# Mutating a nanobody against a bacterial cupin protein

The target is a bacterial (S)-ureidoglycine aminohydrolase cupin domain-containing protein.

Target sequence: MPSMYHQPPTAVTGPLEPRGQREGADSGDPQIAWTAFDSSDDVKVGVWEAAAGGWPIVNRENTETCYIISGRATITDDETGEKNEISAGHVVTFPKGWSGRWDVTETIRKVYCIAVPATDG

Starting nanobody: EVQLVESGGGLVQAGGSLRLSCAASGFTFDDNHDYWYRQAPGKQRVVVASINPSGRTAYSNSVKGRFTISRDNAKNTVYLQMNSLKPEDTAVYYCARDDMDDDDFVRHWGQGTQVTVSS

The predicted pose of the binder on its target:
């Protein structure tokens, strides 16, 4: 019988593990930090942060839903050309296969949930 | 370039033991989800064991109590200790690793190692 997973609020608002510069950035020099939480095998959950900068996303492997804790970015959707500003309080979903770009203007922090099926079929 | 390489497979009699190894190279981070999968002839590849970043493990019902996944981060190697082997454990065994890449997770696979359990 599986147990629940939980994290204290300080794991969400506190320091994250530094991960260096985001490879593939085409503007700025964004530093990335993230800390993974324990979760079931079929989702990845954690907190992620990026400093100001911009980068493309090409054909996401997995669907991500995230909640924006703080900061600001413009998300450009490649299929439609639409630009959407995201900031604290937004719930955002990037479907599997999505292409677009992030342009971060204020250091952005999010709780992420990424669906990564354990079974490959 | 990242790479996973399995070793330790072979032929063993029922009731015997094998230890599989998965050598990982080229990965930037050490906060890994690691898995052992197996694929029996004519069947889909299925997960049999997993170990998350904090070291918590999970097992399929078919191997629970007989198989143990472990990880040595200093050697960047993941292991599968297989005890009390049965003919139905015959399969190609693959290690897999999920790694954060460009704000997503990508599952990387090894080439596989054959395990054959004879009666």
């Amino acid at each position: 019988m599986p147990s629940m997973y939980h994290q204290p609020p300080t794991a969400v608002t506190g320091p994250l593990e530094p991960r260096g510069q985001r490879e593939g950035a085409d503007s700025g020099d964004p530093q990335i930090a993230w800390t993974a939480f324990d979760s079931s095998d079929d989702v990845k959950v954690g907190v992620w942060e990026a400093a100001a900068g911009g980068w493309p996303i090409v054909n996401r492997e997995n669907t991500e839903t995230c909640y924006i804790i703080s900061g600001r970015a413009t998300i450009t959707d490649d299929e439609t050309g639409e630009k959407n500003e995201i900031s604290a309080g937004h719930v955002v979903t990037f479907p599997k296969g999505w292409s677009g770009r992030w342009d971060v203007t204020e250091t952005i922090r999010k709780v992420y949930c990424i669906a990564v099926p354990a079974t490959d079929g | 370039e990242v790479q996973l390489v399995e070793s330790g497979g072979g032929l063993v009699q029922a009731g015997g033991s094998l230890r599989l190894s998965c050598a990982a190279s080229g990965f930037t981070f050490d906060d890994n989800h690691d898995y052992w999968y197996r694929q029996a002839p004519g069947k889909q590849r299925v997960v049999v064991a997993s170990i998350n970043p904090s070291g918590r493990t999970a097992y399929s019902n078919s191997v629970k109590g007989r198989f143990t996944i472990s990880r040595d981060n200093a050697k960047n190697t993941v292991y599968l200790q297989m005890n009390s082997l049965k003919p139905e454990d015959t399969a190609v065994y693959y290690c897999a690793r999920d790694d954060m890449d460009d704000d997503d997770f990508v599952r990387h696979w090894g080439q596989g190692t054959q395990v054959t359990v004879s009666s």

Numbering is sequential along each chain, without an antibody scheme. The target site combines hydrophobic strand residues (Trp34, Trp48, Tyr112, Ile114) with positive charges (Arg19, Arg22, Lys44, Arg60) and acidic loop residues (Asp38, Asp41, Glu61). All structures and binding effects here come from computation rather than experiment. Each mutant is built on and compared with the template, the best design so far.

## 1. D98N

Predicted affinity is far lower. In the template, CDR3 Asp98 lies against target Lys44 and forms a salt bridge with it. Asparagine has a similar shape but no charge, so the missing ion pair is the likely cause, although the mutant yields no reliable model to inspect.

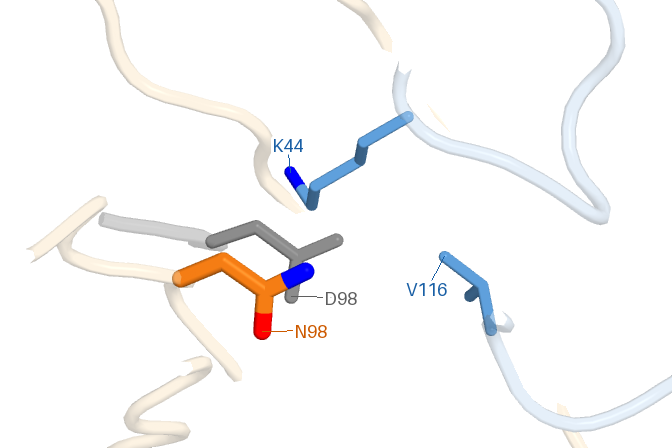
D98N, with the old side chain in gray, the new one in orange, and target Lys44 and Val116 in blue. Here and below, any dashes link polar atoms that lie close in one sampled model; the text follows the consensus of the predictions, so the two can differ.

## 2. N52T

This mutant scores above the template and replaces it. In CDR2, Thr52 keeps asparagine's hydrogen bond to target Asp38 and also rests against that residue. Nearby, binder Pro53 meets the same aspartate, and binder Arg56 gains hydrogen bonds to the target backbone at Ser3 and Met4. The short, branched threonine may let the loop sit closer.

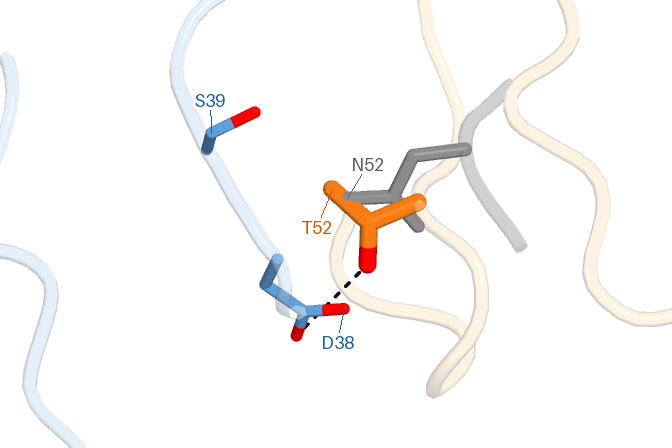
N52T beside target Asp38 and Ser39.

## 3. D102Y/V106T

The predicted effect is positive, and both CDR3 mutations carry forward. Position 102 gives up its salt bridge to target Arg22, but the tyrosine spreads across Arg22, Glu23, Ile32 and Trp34, while its backbone hydrogen-bonds to Trp48. Thr106 keeps valine's contact with target Glu61 and adds a hydrogen bond, as its hydroxyl allows. Either mutation, or both, could supply the gain.

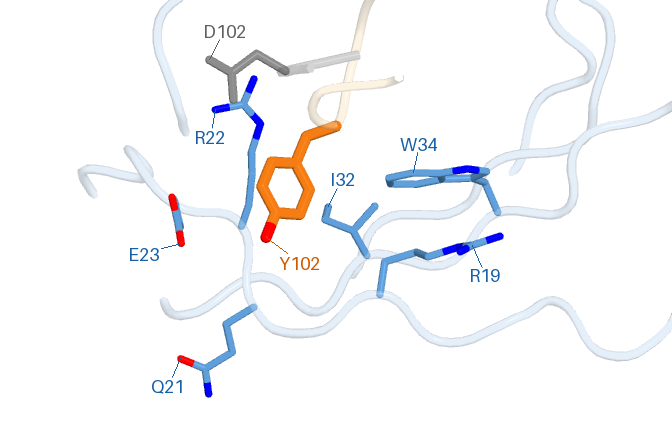
D102Y among target Arg22, Glu23, Ile32 and Trp34.

## 4. F29Y/P53F

Predicted affinity is essentially unchanged, so the template stays. In CDR1, Tyr29 touches target Arg19 and Trp34 just as phenylalanine does. Pro53 only grazes target Ala36 and Asp38, whereas the larger Phe53 lies against Ala36, Phe37 and Lys44. The added contact brings no evident benefit in this pair.

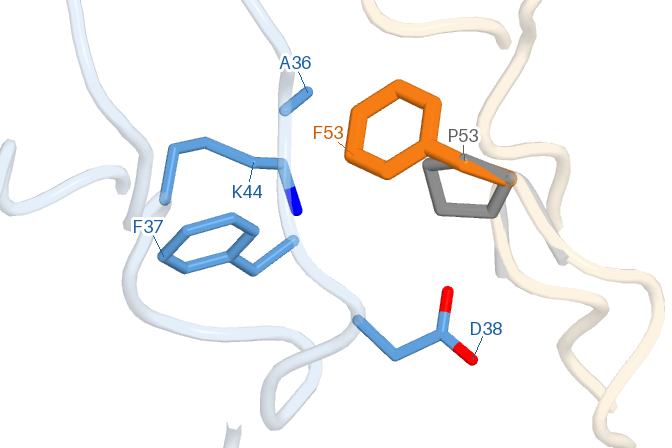
P53F near target Ala36, Phe37, Asp38 and Lys44.

## 5. F29L

The mutant scores about level with the template and is not kept. Leucine preserves phenylalanine's contacts with target Arg19 and Trp34, suggesting that this patch accepts a hydrophobic side chain with or without a ring.

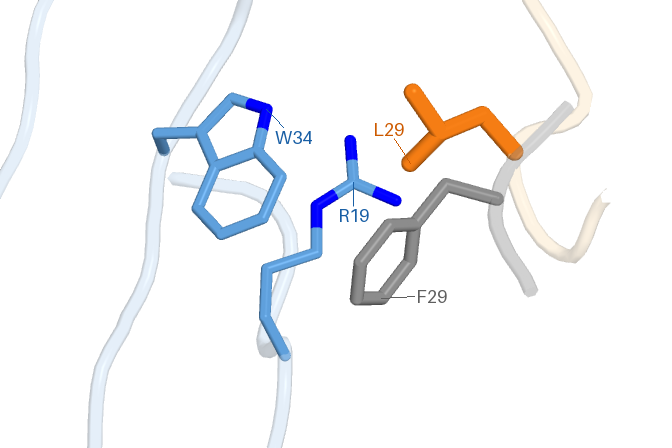
F29L beside target Arg19 and Trp34.

## 6. Y102P

Here predicted affinity is lower. Proline touches target Trp34, Trp48 and Tyr112, but loses tyrosine's contacts with Arg22, Glu23 and Ile32 and the backbone hydrogen bond to Trp48. Its small ring probably lacks the reach for that surface, and may also constrain CDR3.

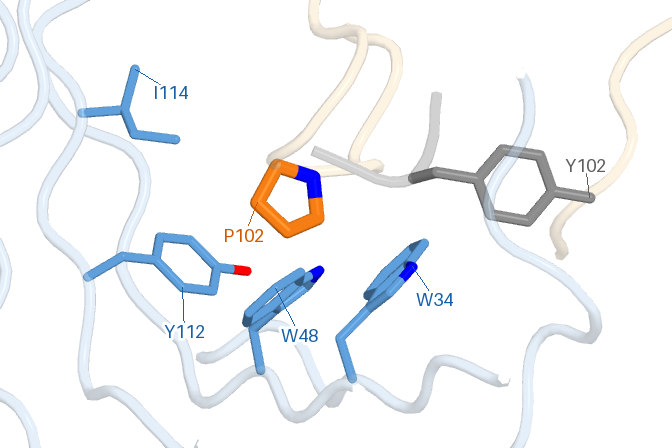
Y102P, with the old binder overlaid on the new pose, near target Trp34, Trp48 and Tyr112.

## 7. D103I

The predicted effect is strongly negative. Asp103 in CDR3 forms a salt bridge with target Arg22, touches Ile57 and hydrogen-bonds through its backbone to Arg60. Isoleucine loses all of these and instead meets target Trp34, Trp48, Lys110 and Tyr112. Nonpolar contact appears to be a poor substitute for a carboxylate near these arginines.

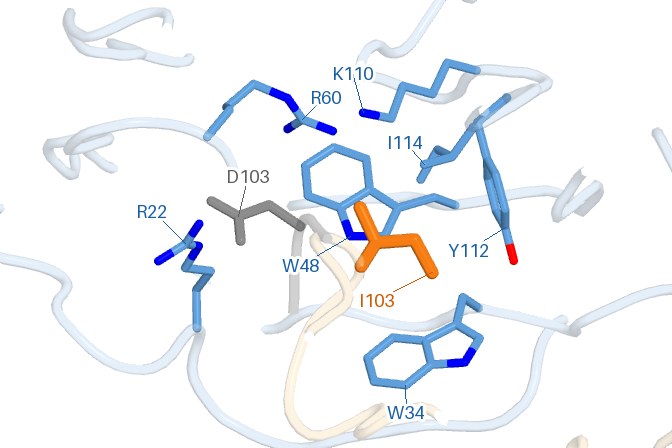
D103I among target Arg22, Trp34, Trp48, Arg60 and Tyr112.

## 8. M100V/D104M

This CDR3 pair scores far below the template. Val100 retains methionine's contact with target Trp34. Asp104 has a salt bridge to target Arg60 and hydrogen bonds to the Asn62 side chain and the Glu61 and Asn62 backbone, while Met104 merely leans on Glu61. Losing that network is a plausible cause, though neither mutation is tested alone.

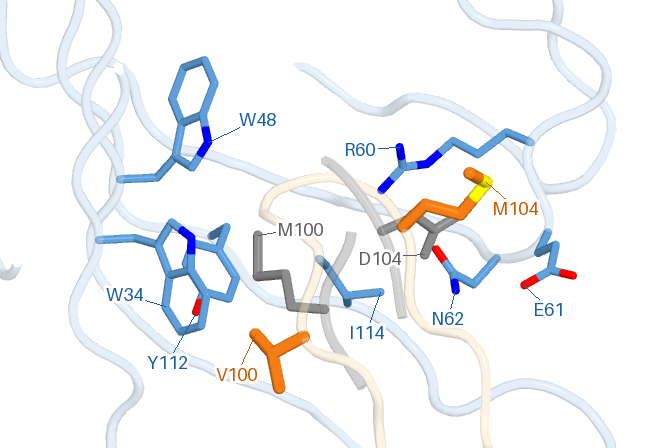
M100V/D104M with target Trp34, Arg60, Glu61 and Asn62.

## 9. S50T/R107N

Predicted affinity is much lower. In the template, CDR2 Ser50 hydrogen-bonds to target Asp41, and CDR3 Arg107 bonds to the target backbone at Asp41, Pro117 and Ala118, despite lying near the positive Lys44. Threonine adds bulk and asparagine shortens the reach, but without a dependable model of the mutant, the cause remains open.

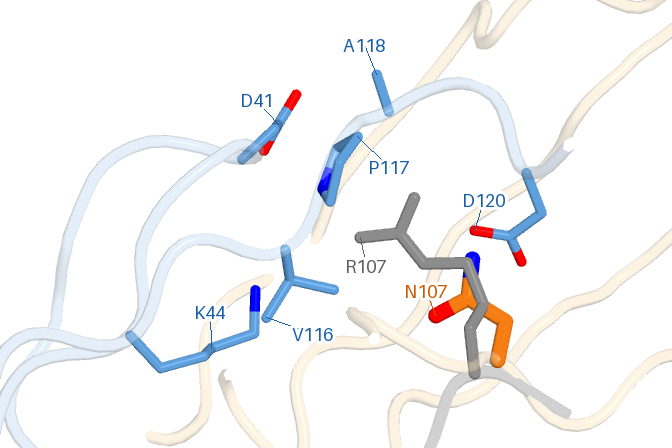
R107N, with the mutant overlaid on the template's pose, near target Asp41, Lys44, Pro117 and Ala118.

## 10. R56K/D104L

Together these have a large negative predicted effect. Lys56 still touches target Tyr5 but lacks arginine's hydrogen bonds to the Ser3 and Met4 backbone. Leu104 rests on target Arg60 with none of aspartate's polar bonds. The result fits a need for Asp104, as in mutant 8, though the lysine may contribute.

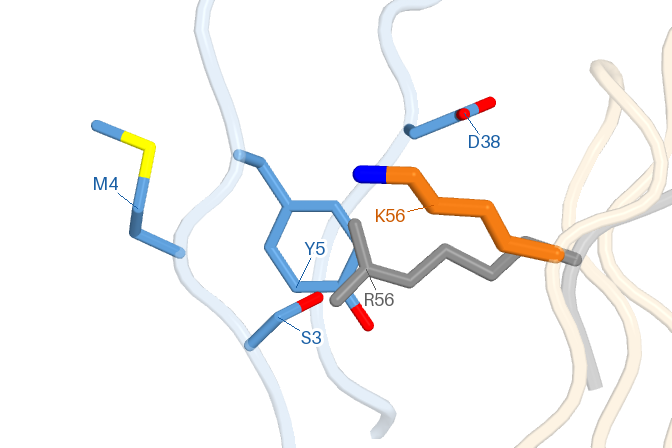
R56K beside target Ser3, Met4, Tyr5 and Asp38.

## 11. Y35E

The predicted effect is about neutral, and the template stands. Glu35 in CDR1 stays against target Asp41 but loses tyrosine's hydrogen bonds to that residue's backbone and to Lys44. Binder His33 and Ser50 also lose their bonds to target Asp41. The contacts do not explain why this costs so little.

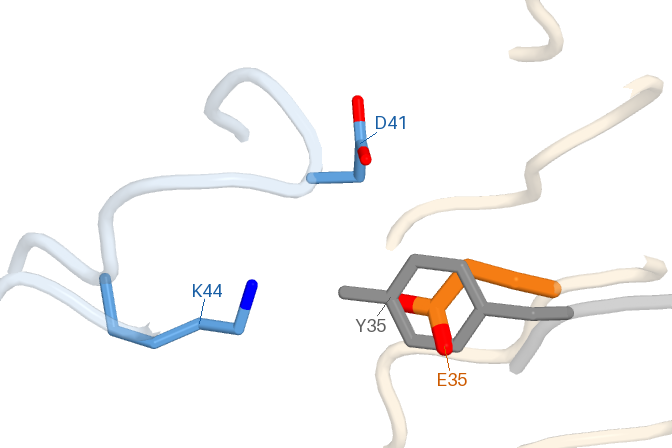
Y35E beside target Asp41 and Lys44.

## 12. F29Y/F105I

Predicted affinity is higher, making this the new template. Tyr29 retains the contacts with target Arg19 and Trp34. In CDR3, Ile105 keeps phenylalanine's contacts with target Lys44 and Ile114 and its backbone hydrogen bond to Asn62, while trading Tyr112 for Val116. A branched aliphatic side chain may fit this patch better. F29Y also appears in the neutral mutant 4, but neither mutation is isolated, so the gain belongs to the pair.

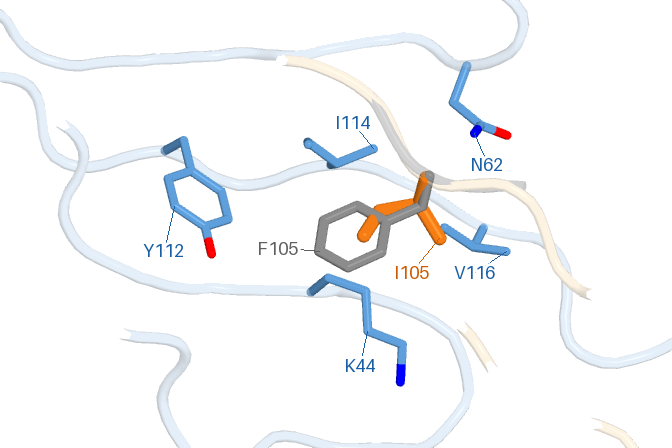
F105I among target Lys44, Asn62, Tyr112, Ile114 and Val116.

## 13. D103Q/I105D

The mutant scores far below the new template. Gln103 reduces the salt bridge with target Arg22 to a hydrogen bond. Asp105 leaves target Lys44, Ile114 and Val116 for Arg60 and Glu61, and the binder shifts position. Removing a paired charge and placing a charge at a largely nonpolar patch could both be costly.

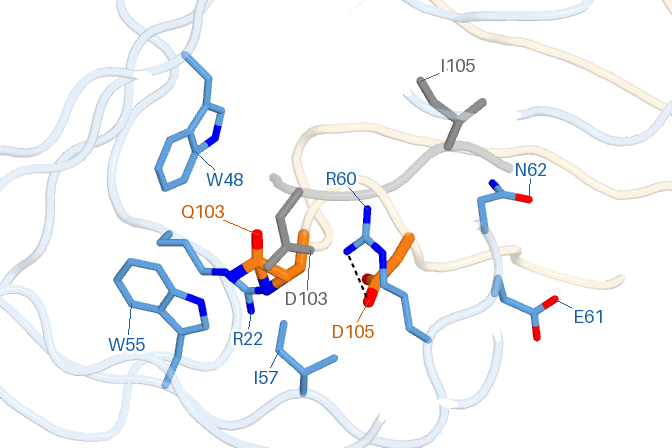
D103Q/I105D near target Arg22, Arg60, Glu61 and Asn62.

## 14. T106I/R107P

The predicted effect is sharply negative. Ile106 has no hydroxyl to bond with target Glu61 and scarcely reaches it. Pro107 touches that glutamate, abandoning arginine's contact with target Val116 and its hydrogen bond to the Asp41 backbone. Lost polar bonds and a stiffer loop may each play a part.

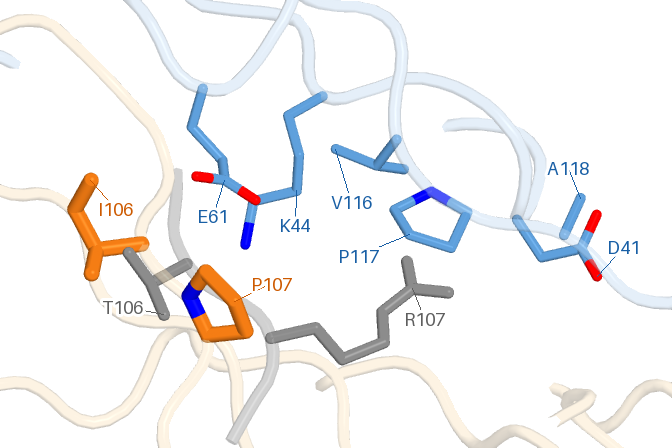
T106I/R107P with target Asp41, Lys44, Glu61 and Val116.

## 15. P53H/M100Y

With this pair, predicted affinity is far lower. His53 keeps proline's contact with target Asp38, adds Ala36 and Phe37, and gains hydrogen bonds, although binder Ser54 loses its backbone bond to that aspartate. Tyr100 touches target Trp34 and Tyr112, as methionine does. These contacts do not account for so large a drop.

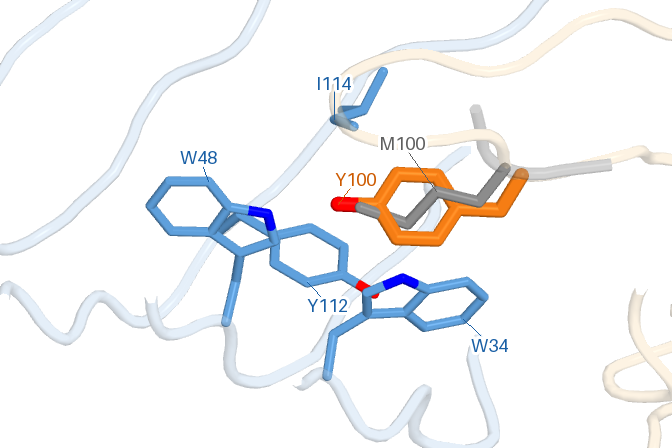
M100Y among target Trp34, Trp48, Tyr112 and Ile114.

## 16. H33D/P53F

This combination scores below the template. In CDR1, Asp33 exchanges histidine's hydrogen bonds to target Asp41 and Lys44 for a salt bridge to Lys44. Phe53 meets target Ala36 and Phe37 instead of Asp38, and binder Ser54 and Arg56 lose hydrogen bonds to the target. A disturbed CDR2, or a new acid near target Asp41, may outweigh the ion pair.

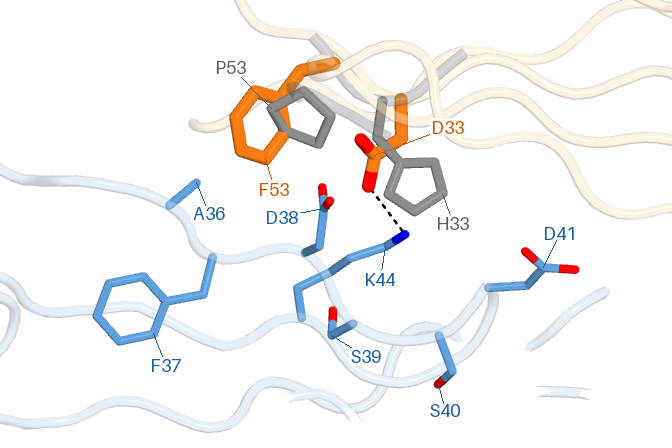
H33D/P53F near target Ala36, Phe37, Asp38, Asp41 and Lys44.

## 17. Y35R/Y102M

Predicted affinity is much lower than the template's. Arg35 gains a hydrogen bond to the target's Asp41 backbone, but replaces tyrosine's bond to Lys44 with a nearby like charge. Met102 keeps contact with target Arg22 and Glu23 while losing Ile32 and a hydrogen bond to the Gln21 backbone. Repulsion and reduced coverage are both plausible causes.

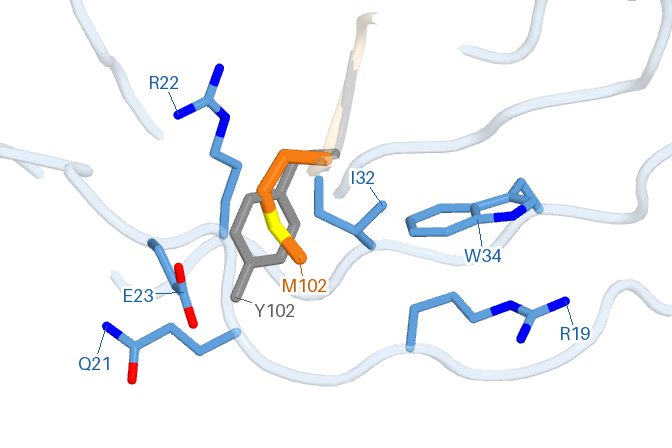
Y102M among target Gln21, Arg22, Glu23 and Ile32.

## What this target wants from a binder

The best design is mutant 12, which carries F29Y/N52T/D102Y/F105I/V106T. Its predicted affinity is far higher than the starting nanobody's, and its interface is modelled with confidence.

Final nanobody: EVQLVESGGGLVQAGGSLRLSCAASGFTYDDNHDYWYRQAPGKQRVVVASITPSGRTAYSNSVKGRFTISRDNAKNTVYLQMNSLKPEDTAVYYCARDDMDYDDITRHWGQGTQVTVSS

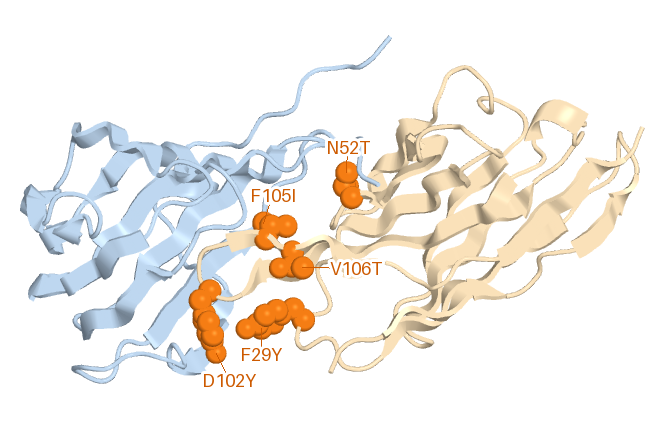
The final complex, with the target in pale blue, the binder in pale orange and the mutated side chains as orange spheres.

The predictions favor CDR3 aspartates facing the target's positive charges: Asp98 at Lys44, Asp103 at Arg22 and, on the evidence of paired mutations, Asp104 at Arg60. Around them, the favored binder has a broad aromatic Tyr102, a flexible Met100 and a branched Ile105 for packing. It uses small hydroxyl side chains, Thr52 and Thr106, against target Asp38 and Glu61, and the long Arg56 and Arg107 to reach the target backbone. Several of these preferences also rest on pairs.

Binder position 29 appears to accept aromatic or aliphatic side chains, and position 35 tolerates glutamate. The predictions argue against neutralizing those CDR3 aspartates or placing proline at 102. Less directly, they disfavor proline at 107, an acid at 105 and arginine at 35, and they show no gain from extra bulk at 53.